A binder for this site on a DUF333 domain-containing protein from Terasakiella sp. faces a mixed chemical problem. Proline, tryptophan and leucine offer nonpolar surface to cover, while a nearby arginine and backbone groups need polar partners if they are taken out of water. Here the binder is a nanobody, altered in successive trials. All structures are predicted, and each effect on binding is a computational judgment of the modelled interface, not a measurement.

Target sequence: MSSLAMVTLPNPASAHCNVLGGQSMTETLPNGAEFGVCHFDDNRQCGEWALLRGDCPVGGVRVTGYTTPEQRYCALTGGQLGGKDNLEICTMRNGEVCVLADLFKGICPSFTKGRM

Starting nanobody: QVQLVESGGGLAQAGGSLRLSCAASGRISSSFAVAWFRQPPGKEREFVAAGSWSGGSTYYADSVKGRFTISRDNAKNTVYLQMNSLKPEDTAVYYCAAWDLYDENPDNPKLYWGQGTQVTVSS

Predicted starting complex, target first:
Amino acid sequence: MSSLAMVTLPNPASAHCNVLGGQSMTETLPNGAEFGVCHFDDNRQCGEWALLRGDCPVGGVRVTGYTTPEQRYCALTGGQLGGKDNLEICTMRNGEVCVLADLFKGICPSFTKGRM
Amino acid sequence: QVQLVESGGGLAQAGGSLRLSCAASGRISSSFAVAWFRQPPGKEREFVAAGSWSGGSTYYADSVKGRFTISRDNAKNTVYLQMNSLKPEDTAVYYCAAWDLYDENPDNPKLYWGQGTQVTVSS
């Protein structure tokens, strides 16, 4: 048996990805955090937990149309890209709004309550 | 904090049935989902079945589809795994796990685990 450090713990989001016919892969964000992504055919992807929540379209989003990693990340978490005051923003499904770069860096969302 | 206790394990004959229970205590809400995992002897813990507390999707590992059914009794805060047409390869310790679909860290939510219940299926 490989060491436990090389084996991911059981994860309902990865299992759900596999049941849907996707391939689960891990990415590292700029702050060092890991982000699980479900990969489908035709460059369609979704964050594993966003997919499990139903925040992505069935079969993922096509990522070849995003011009920056920050835009892709917003889409993969189920958020909607937008603009405000000359800044790119991500509006998450729980209604929180983040500057796109802050979301990608893990600075946003900050300390919050009332998520739903 | 959520605490989970599995029960209903035991010995069964191949082709038989067992019903496992996962009883939850503490704060549990309609946004929680529950999954069943199992650990066969000498193997890693593997996924079995999942469904949400609020009636979201259910999904199953291929090895148990059509034989196992997940269900819930809201009045008892209990999730069940009905296991039919049991096979010796279903022998394992069965665990329930729960998580909040809208955790503060939605892309890495906290998982709560039960202690496990042994299921042994003889040929």
């Amino acid at each position: 048996m490989s060491s436990l450090a090389m084996v991911t713990l059981p994860n309902p989001a990865s299992a759900h990805c596999n049941v849907l016919g996707g391939q689960s892969m891990t990415e590292t964000l700029p702050n060092g955090a890991e982000f699980g992504v479900c990969h489908f055919d035709d460059n369609r992807q979704c964050g594993e937990w966003a997919l499990l929540r139903g925040d992505c379209p069935v079969g993922g989003v096509r990522v070849t149309g995003y011009t920056t990693p920050e835009q892709r990340y917003c889409a993969l978490t189920g958020g909607q890209l937008g603009g405000k005051d000359n800044l790119e923003i991500c509006t998450m499904r729980n209604g929180e709004v983040c500057v796109l770069a802050d979301l990608f860096k893990g600075i946003c969302p900050s300390f919050t309550k009332g998520r739903m | 904090q959520v605490q989970l206790v599995e029960s209903g394990g035991g010995l069964a004959q191949a082709g038989g049935s067992l019903r496992l229970s996962c009883a939850a205590s503490g704060r549990i809400s309609s946004s929680f989902a529950v999954a069943w995992f199992r650990q066969p002897p000498g193997k890693e813990r593997e996924f079995v079945a999942a469904g949400s507390w609020s009636g979201g999707s259910t999904y199953y590992a291929d090895s148990v589809k059509g034989r196992f059914t997940i269900s819930r009794d809201n009045a008892k805060n209990t999730v069940y795994l009905q296991m039919n047409s049991l096979k010796p390869e279903d022998t394992a310790v069965y665990y329930c796990a729960a998580w909040d679909l809208y955790d503060e860290n939605p892309d890495n939510p906290k998982l709560y685990w039960g202690q496990g219940t042994q299921v042994t299926v003889s040929s």

Numbering is sequential along each chain, without an antibody scheme. At the start, the binder's framework residues F37, R45 and F47 together cover target P10, P12, A15 and V19. Binder Y59, in CDR2, lies against the same short stretch, while CDR3 reaches target P12, F35, W49, L52 and R53. Each trial is built on and compared with the working design, the best so far.

The first trial, P106→W in CDR3, is computed to be neutral. The proline's backbone hydrogen-bonds to target R53. Tryptophan keeps that bond and adds contact with target T77 and M92, while the binder shifts position. Covering more surface brings no net gain, and proline stays.

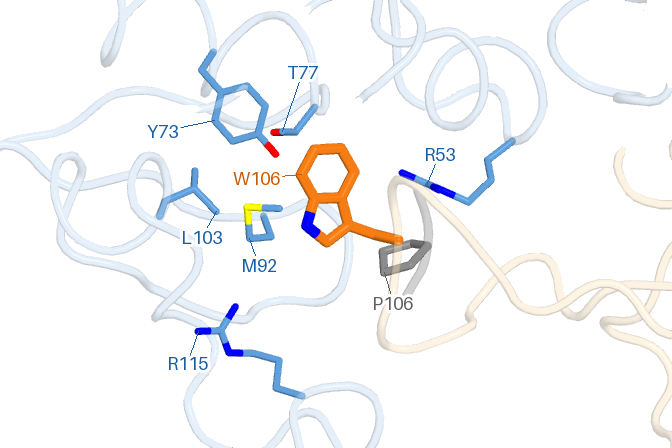
P106→W with target R53, Y73, T77 and M92; in close-ups the old side chain is gray, the new one orange and target residues blue. Here and below, any dashes link polar atoms that lie close in one sampled model; only those that persist from model to model count as bonds in the text.

P109→D, also in CDR3, is computed to be unfavorable. Proline rests against target W49, whereas the aspartate variant cannot be placed reliably on the target. A carboxylate is probably a poor substitute for a nonpolar ring beside an indole, and the loop also loses proline's backbone restraint.

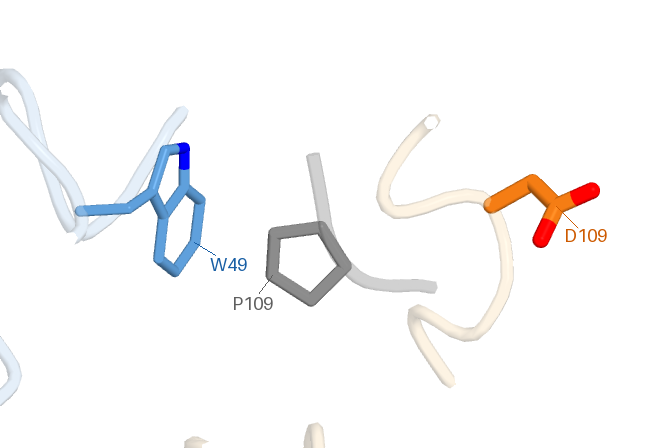
P109→D, laid onto the earlier design's pose, with target W49.

Next come two CDR3 changes, W99→Y and N105→E, and the pair is computed to be favorable. Tryptophan touches target P12, W49 and L52. The smaller tyrosine keeps P12 and W49, and binder L101 now settles against target W49 and L52, perhaps because the loop has room to repack. Position 105 has no consistent partner before or after, but neither change is tested alone, so neither can claim the gain. Both enter the working design.

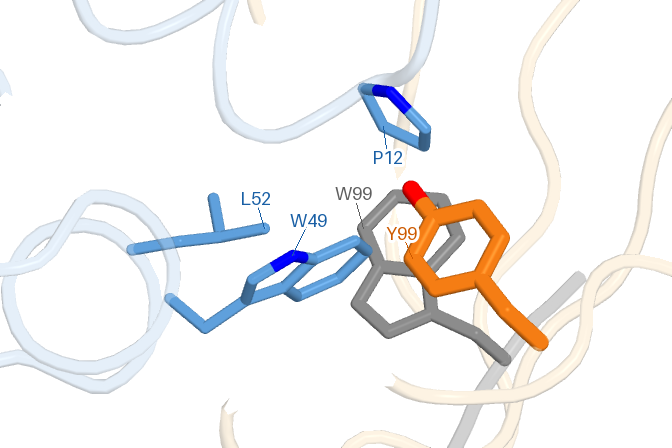
W99→Y with target P12, W49 and L52.

Combining Y59→H with D107→W is computed to be strongly unfavorable. Binder Y59 hydrogen-bonds to the backbone of target P12 and lies against A15, H16, V19 and L52. Binder D107, in CDR3, forms a salt bridge with target R53 and touches F35 and T77. With both replaced, no dependable complex emerges, and the damage cannot be divided between them.

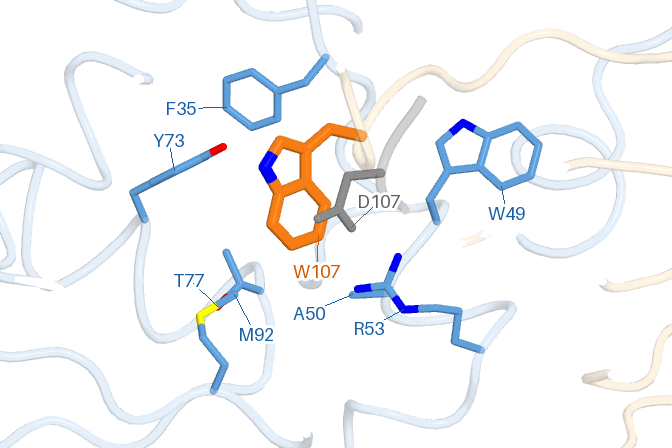
D107→W with target residues including F35, W49, R53 and T77.

For N108→S with L111→Q, both in CDR3, the computed effect is neutral. The asparagine only grazes target W49, and the leucine covers target N11 and P12; neither replacement holds a contact. Binder F37 also leaves target P12 and binder D107 loses its salt bridge, while binder E104 gains target F111. The contacts do not explain why these losses cost so little. Neither change is kept.

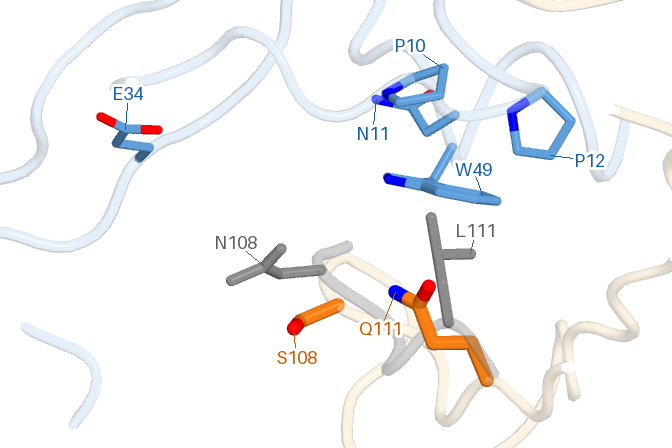
L111→Q and N108→S with target P10, N11, P12, E34 and W49.

The trial of P106→S with P109→I is computed to be highly unfavorable. These prolines supply a backbone hydrogen bond to target R53 and contact with target W49, respectively, and without them the binder's placement is uncertain. Serine could make the same backbone bond and isoleucine is still nonpolar, so a loss of loop shape is a plausible cause.

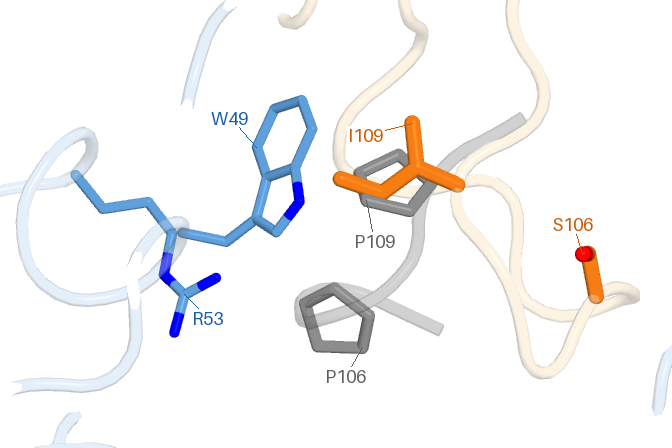
P109→I and P106→S, laid onto the earlier design's pose, with target W49 and R53.

On its own, Y99→L is computed to be strongly unfavorable. Tyrosine sits against target P12 and W49, but the leucine variant yields no trustworthy arrangement to inspect. Hydrophobicity alone appears insufficient here, and the particular shape of the side chain may matter.

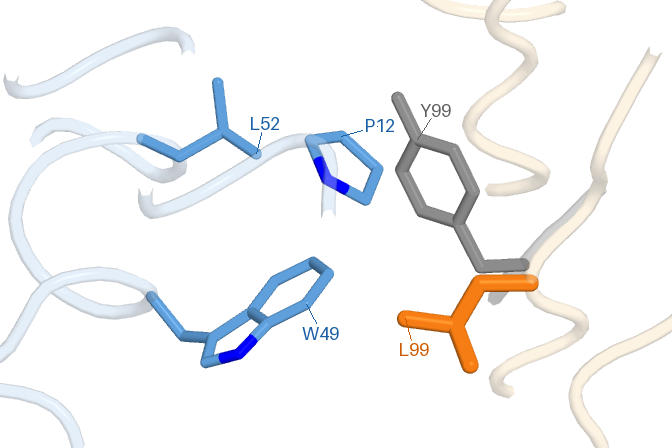
Y99→L, laid onto the earlier design's pose, with target P12, W49 and L52.

D107→T makes essentially no computed difference. Threonine retains the aspartate's contacts with target F35 and T77 but gives up the salt bridge to target R53. The charge thus seems dispensable, possibly because the attraction only just repays the cost of stripping water from the ions. The working design is unchanged.

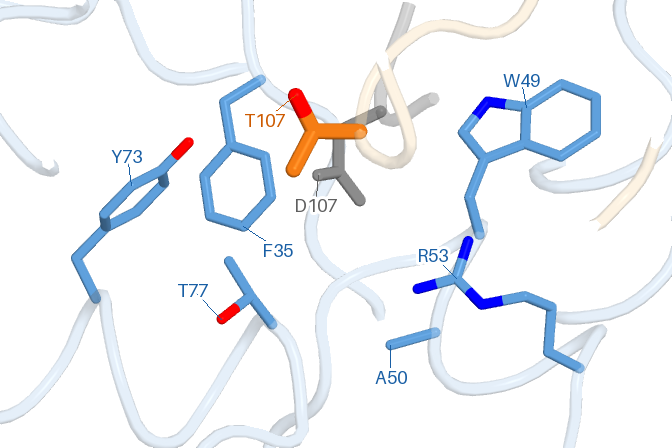
D107→T among target F35, W49, A50, R53, Y73 and T77.

In CDR2, Y59→S is computed to be very unfavorable, and the binder no longer has a well-defined position. Serine keeps a hydroxyl but is probably too short to reach the backbone of target P12 as tyrosine does. It also has no ring to spread across target A15, H16, V19 and L52.

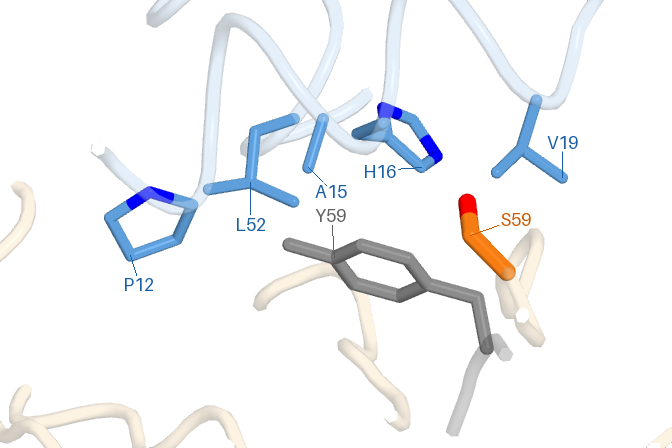
Y59→S with target P12, A15, H16, V19 and L52.

Pairing A35→F in CDR1 with Y59→L is computed to be strongly unfavorable. The alanine just brushes target P12, whose backbone the tyrosine bonds to, and the variant gives no reliable complex. Phenylalanine may crowd this spot, and leucine's side chain cannot hydrogen-bond, so either change could be responsible.

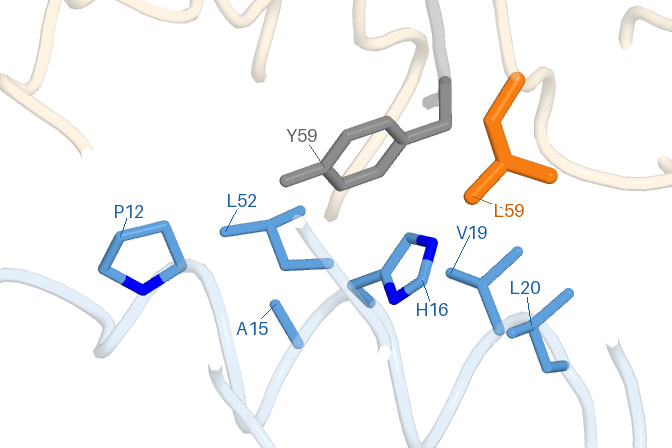
Y59→L with target P12, A15, H16, V19, L20 and L52.

Together, S31→T in CDR1 and D107→N are computed to be favorable. Position 31 makes no lasting contact as either residue. Asparagine replaces the salt bridge to target R53 with a hydrogen bond, keeps target T77 and lets go of target F35. A neutral amide may satisfy the arginine at a lower desolvation cost, although a contribution from binder T31 cannot be excluded. Both changes are carried forward.

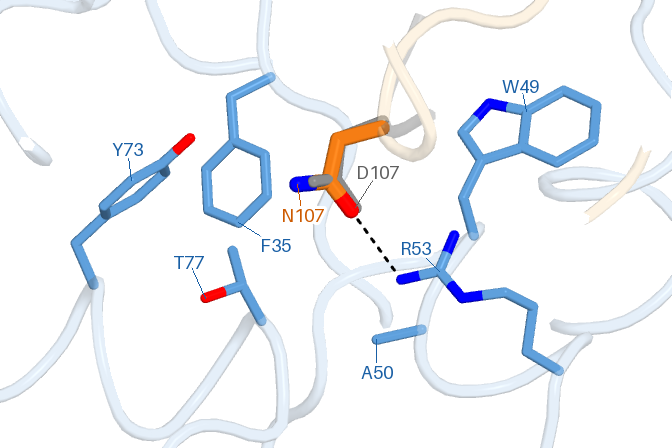
D107→N with target residues including F35, R53 and T77.

A33→V in CDR1, made along with N107→T, is computed to be highly unfavorable. The alanine has no regular target partner, while the asparagine engages target R53 and T77. The variant cannot be positioned with confidence. Since threonine is tolerated at 107 in an earlier background, suspicion falls on the valine, though this pair cannot settle the matter.

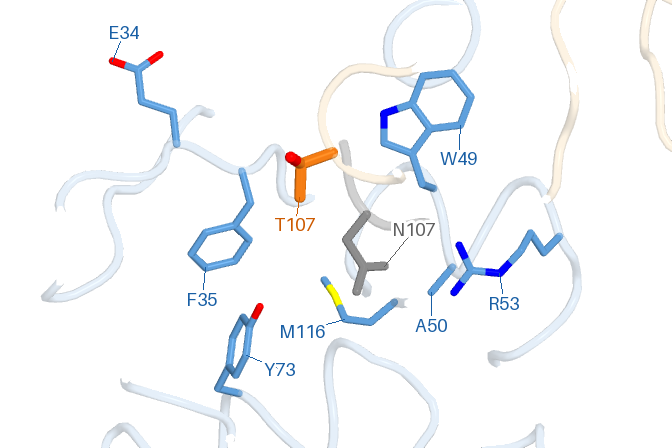
N107→T with target residues including F35, W49, R53 and Y73.

The combination of N107→L and P109→S is computed to be strongly unfavorable. Leucine gives up the hydrogen bond to target R53 and lies against target F35, G47, Y73, L76 and T77. Serine still touches target W49, but the binder shifts and its L101 comes away from that tryptophan. Wider nonpolar contact at one position apparently fails to offset what is disturbed around it.

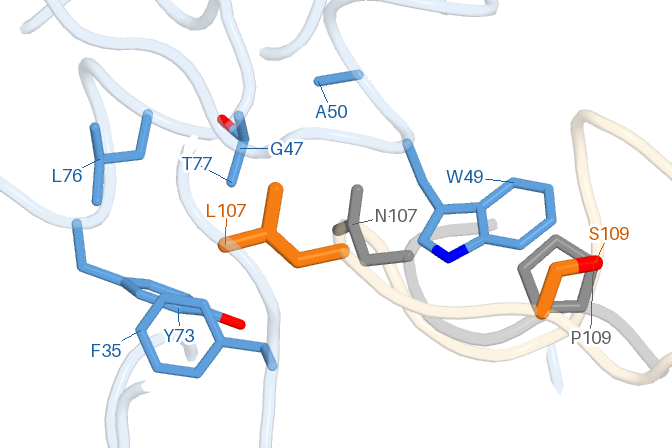
N107→L and P109→S with target residues including F35, W49, Y73, L76 and T77.

As a single change, P109→F is computed to be very unfavorable. An aromatic ring might seem a natural successor to proline against target W49, yet no convincing complex forms. Every replacement tried at this position, alone or paired, accompanies a loss, suggesting that proline's compact, constrained ring is what fits.

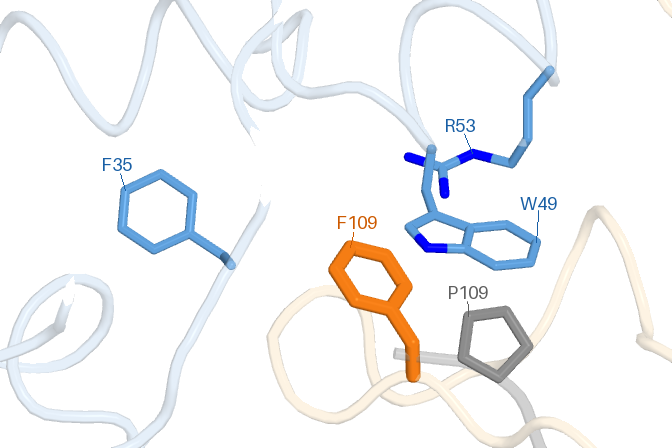
P109→F with target F35, W49 and R53.

Tested alone, A33→V is computed to be strongly unfavorable, again leaving the binder's position unresolved. This change is therefore enough to account for the earlier loss with N107→T. Target contacts offer no explanation, since the alanine makes none consistently. A branched side chain may disturb how the nanobody's own loops pack.

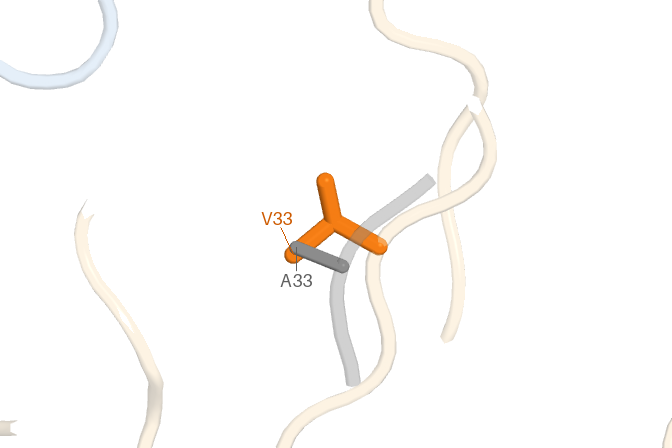
A33→V, with no target residue close enough to be drawn.

The CDR3 charge reversal E104→K is computed to be neutral. Glutamate touches target T112, and lysine touches neighboring target F111 instead. Neither forms a salt bridge, which fits a peripheral position with little preference for charge. Glutamate stays.

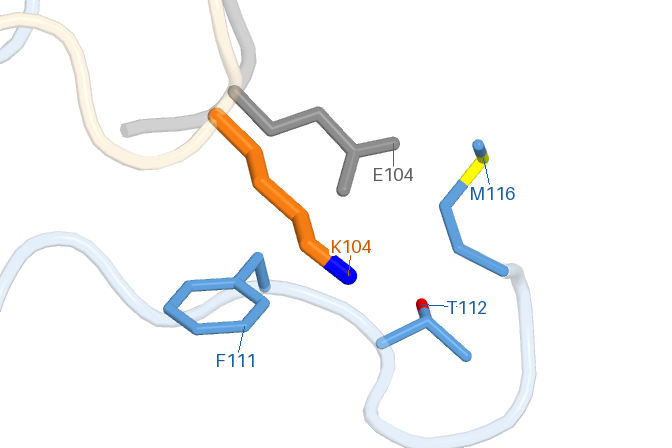
E104→K with target F111, T112 and M116.

Y99→V is computed to be favorable and joins the working design. Tyrosine contacts target P12 and W49, whereas valine keeps only W49, so the contacts do not explain the gain. Valine branches closer to the backbone than leucine and may support the base of CDR3 differently. The two are tested in different backgrounds, however, which makes the comparison tentative.

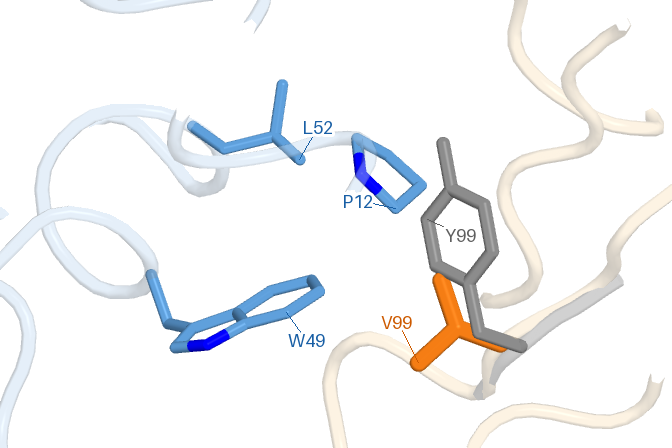
Y99→V with target P12, W49 and L52.

Further along CDR3, D103→F is computed to be unfavorable. Neither side chain holds a contact with the target, so the interface gives no direct reason. Exposing a nonpolar ring to water or altering the loop's preferred shape could carry a cost.

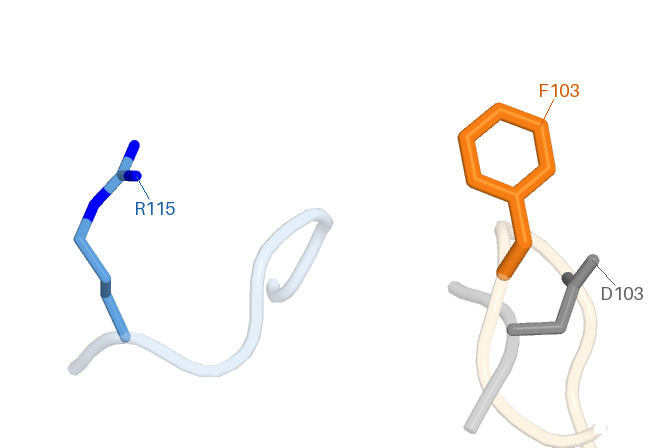
D103→F with target R115.

By itself, Y59→L is computed to be unfavorable. Leucine keeps target H16 and V19 but loses target A15, L52 and the hydrogen bond to the P12 backbone. Binder L111 also slips off target N11. An aliphatic side chain seems to do only part of tyrosine's job, and tyrosine is retained.

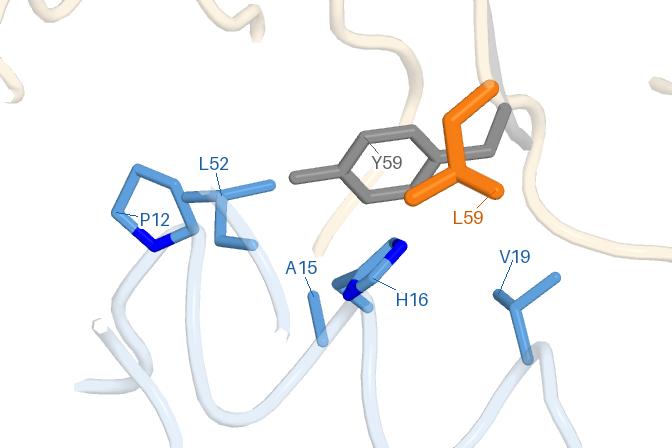
Y59→L with target P12, A15, H16, V19 and L52.

The best design overall carries S31→T, W99→V (by way of tyrosine), N105→E and D107→N. It is computed to be far more favorable than the start, with moderate confidence in its predicted interface.

Final nanobody: QVQLVESGGGLAQAGGSLRLSCAASGRISSTFAVAWFRQPPGKEREFVAAGSWSGGSTYYADSVKGRFTISRDNAKNTVYLQMNSLKPEDTAVYYCAAVDLYDEEPNNPKLYWGQGTQVTVSS

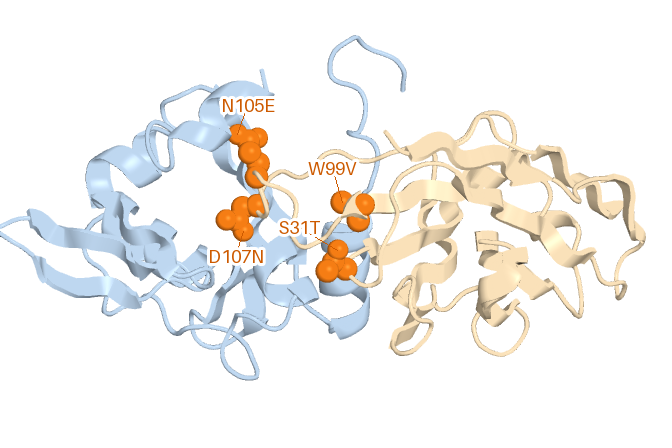
The whole final complex, with the target pale blue, the binder pale orange and side chains that differ from the start as orange spheres.

The predictions favor a binder that covers two neighboring nonpolar patches and meets the polar groups beside them. Binder A35, F37, R45, F47 and L111 cover the stretch around target P12. Position 59 is best served by tyrosine, which combines broad contact along the target helix with a hydrogen bond to its backbone. Around target W49, the favored binder residues are valine at 99, leucine at 101 and proline at 109. Target R53 is met by the backbones of binder L101 and P106 and by a small polar side chain at 107, which need not be charged and is asparagine in the best design.

The predictions argue against replacing binder Y59 or P109, and against valine at 33, leucine at 99 or phenylalanine at 103. They tolerate tryptophan at 106, either charge at 104, and the polar pair tried at 108 and 111, without rewarding any of them. Overall, they appear to favor a well-shaped CDR3 and well-placed hydrogen bonds over added hydrophobic bulk.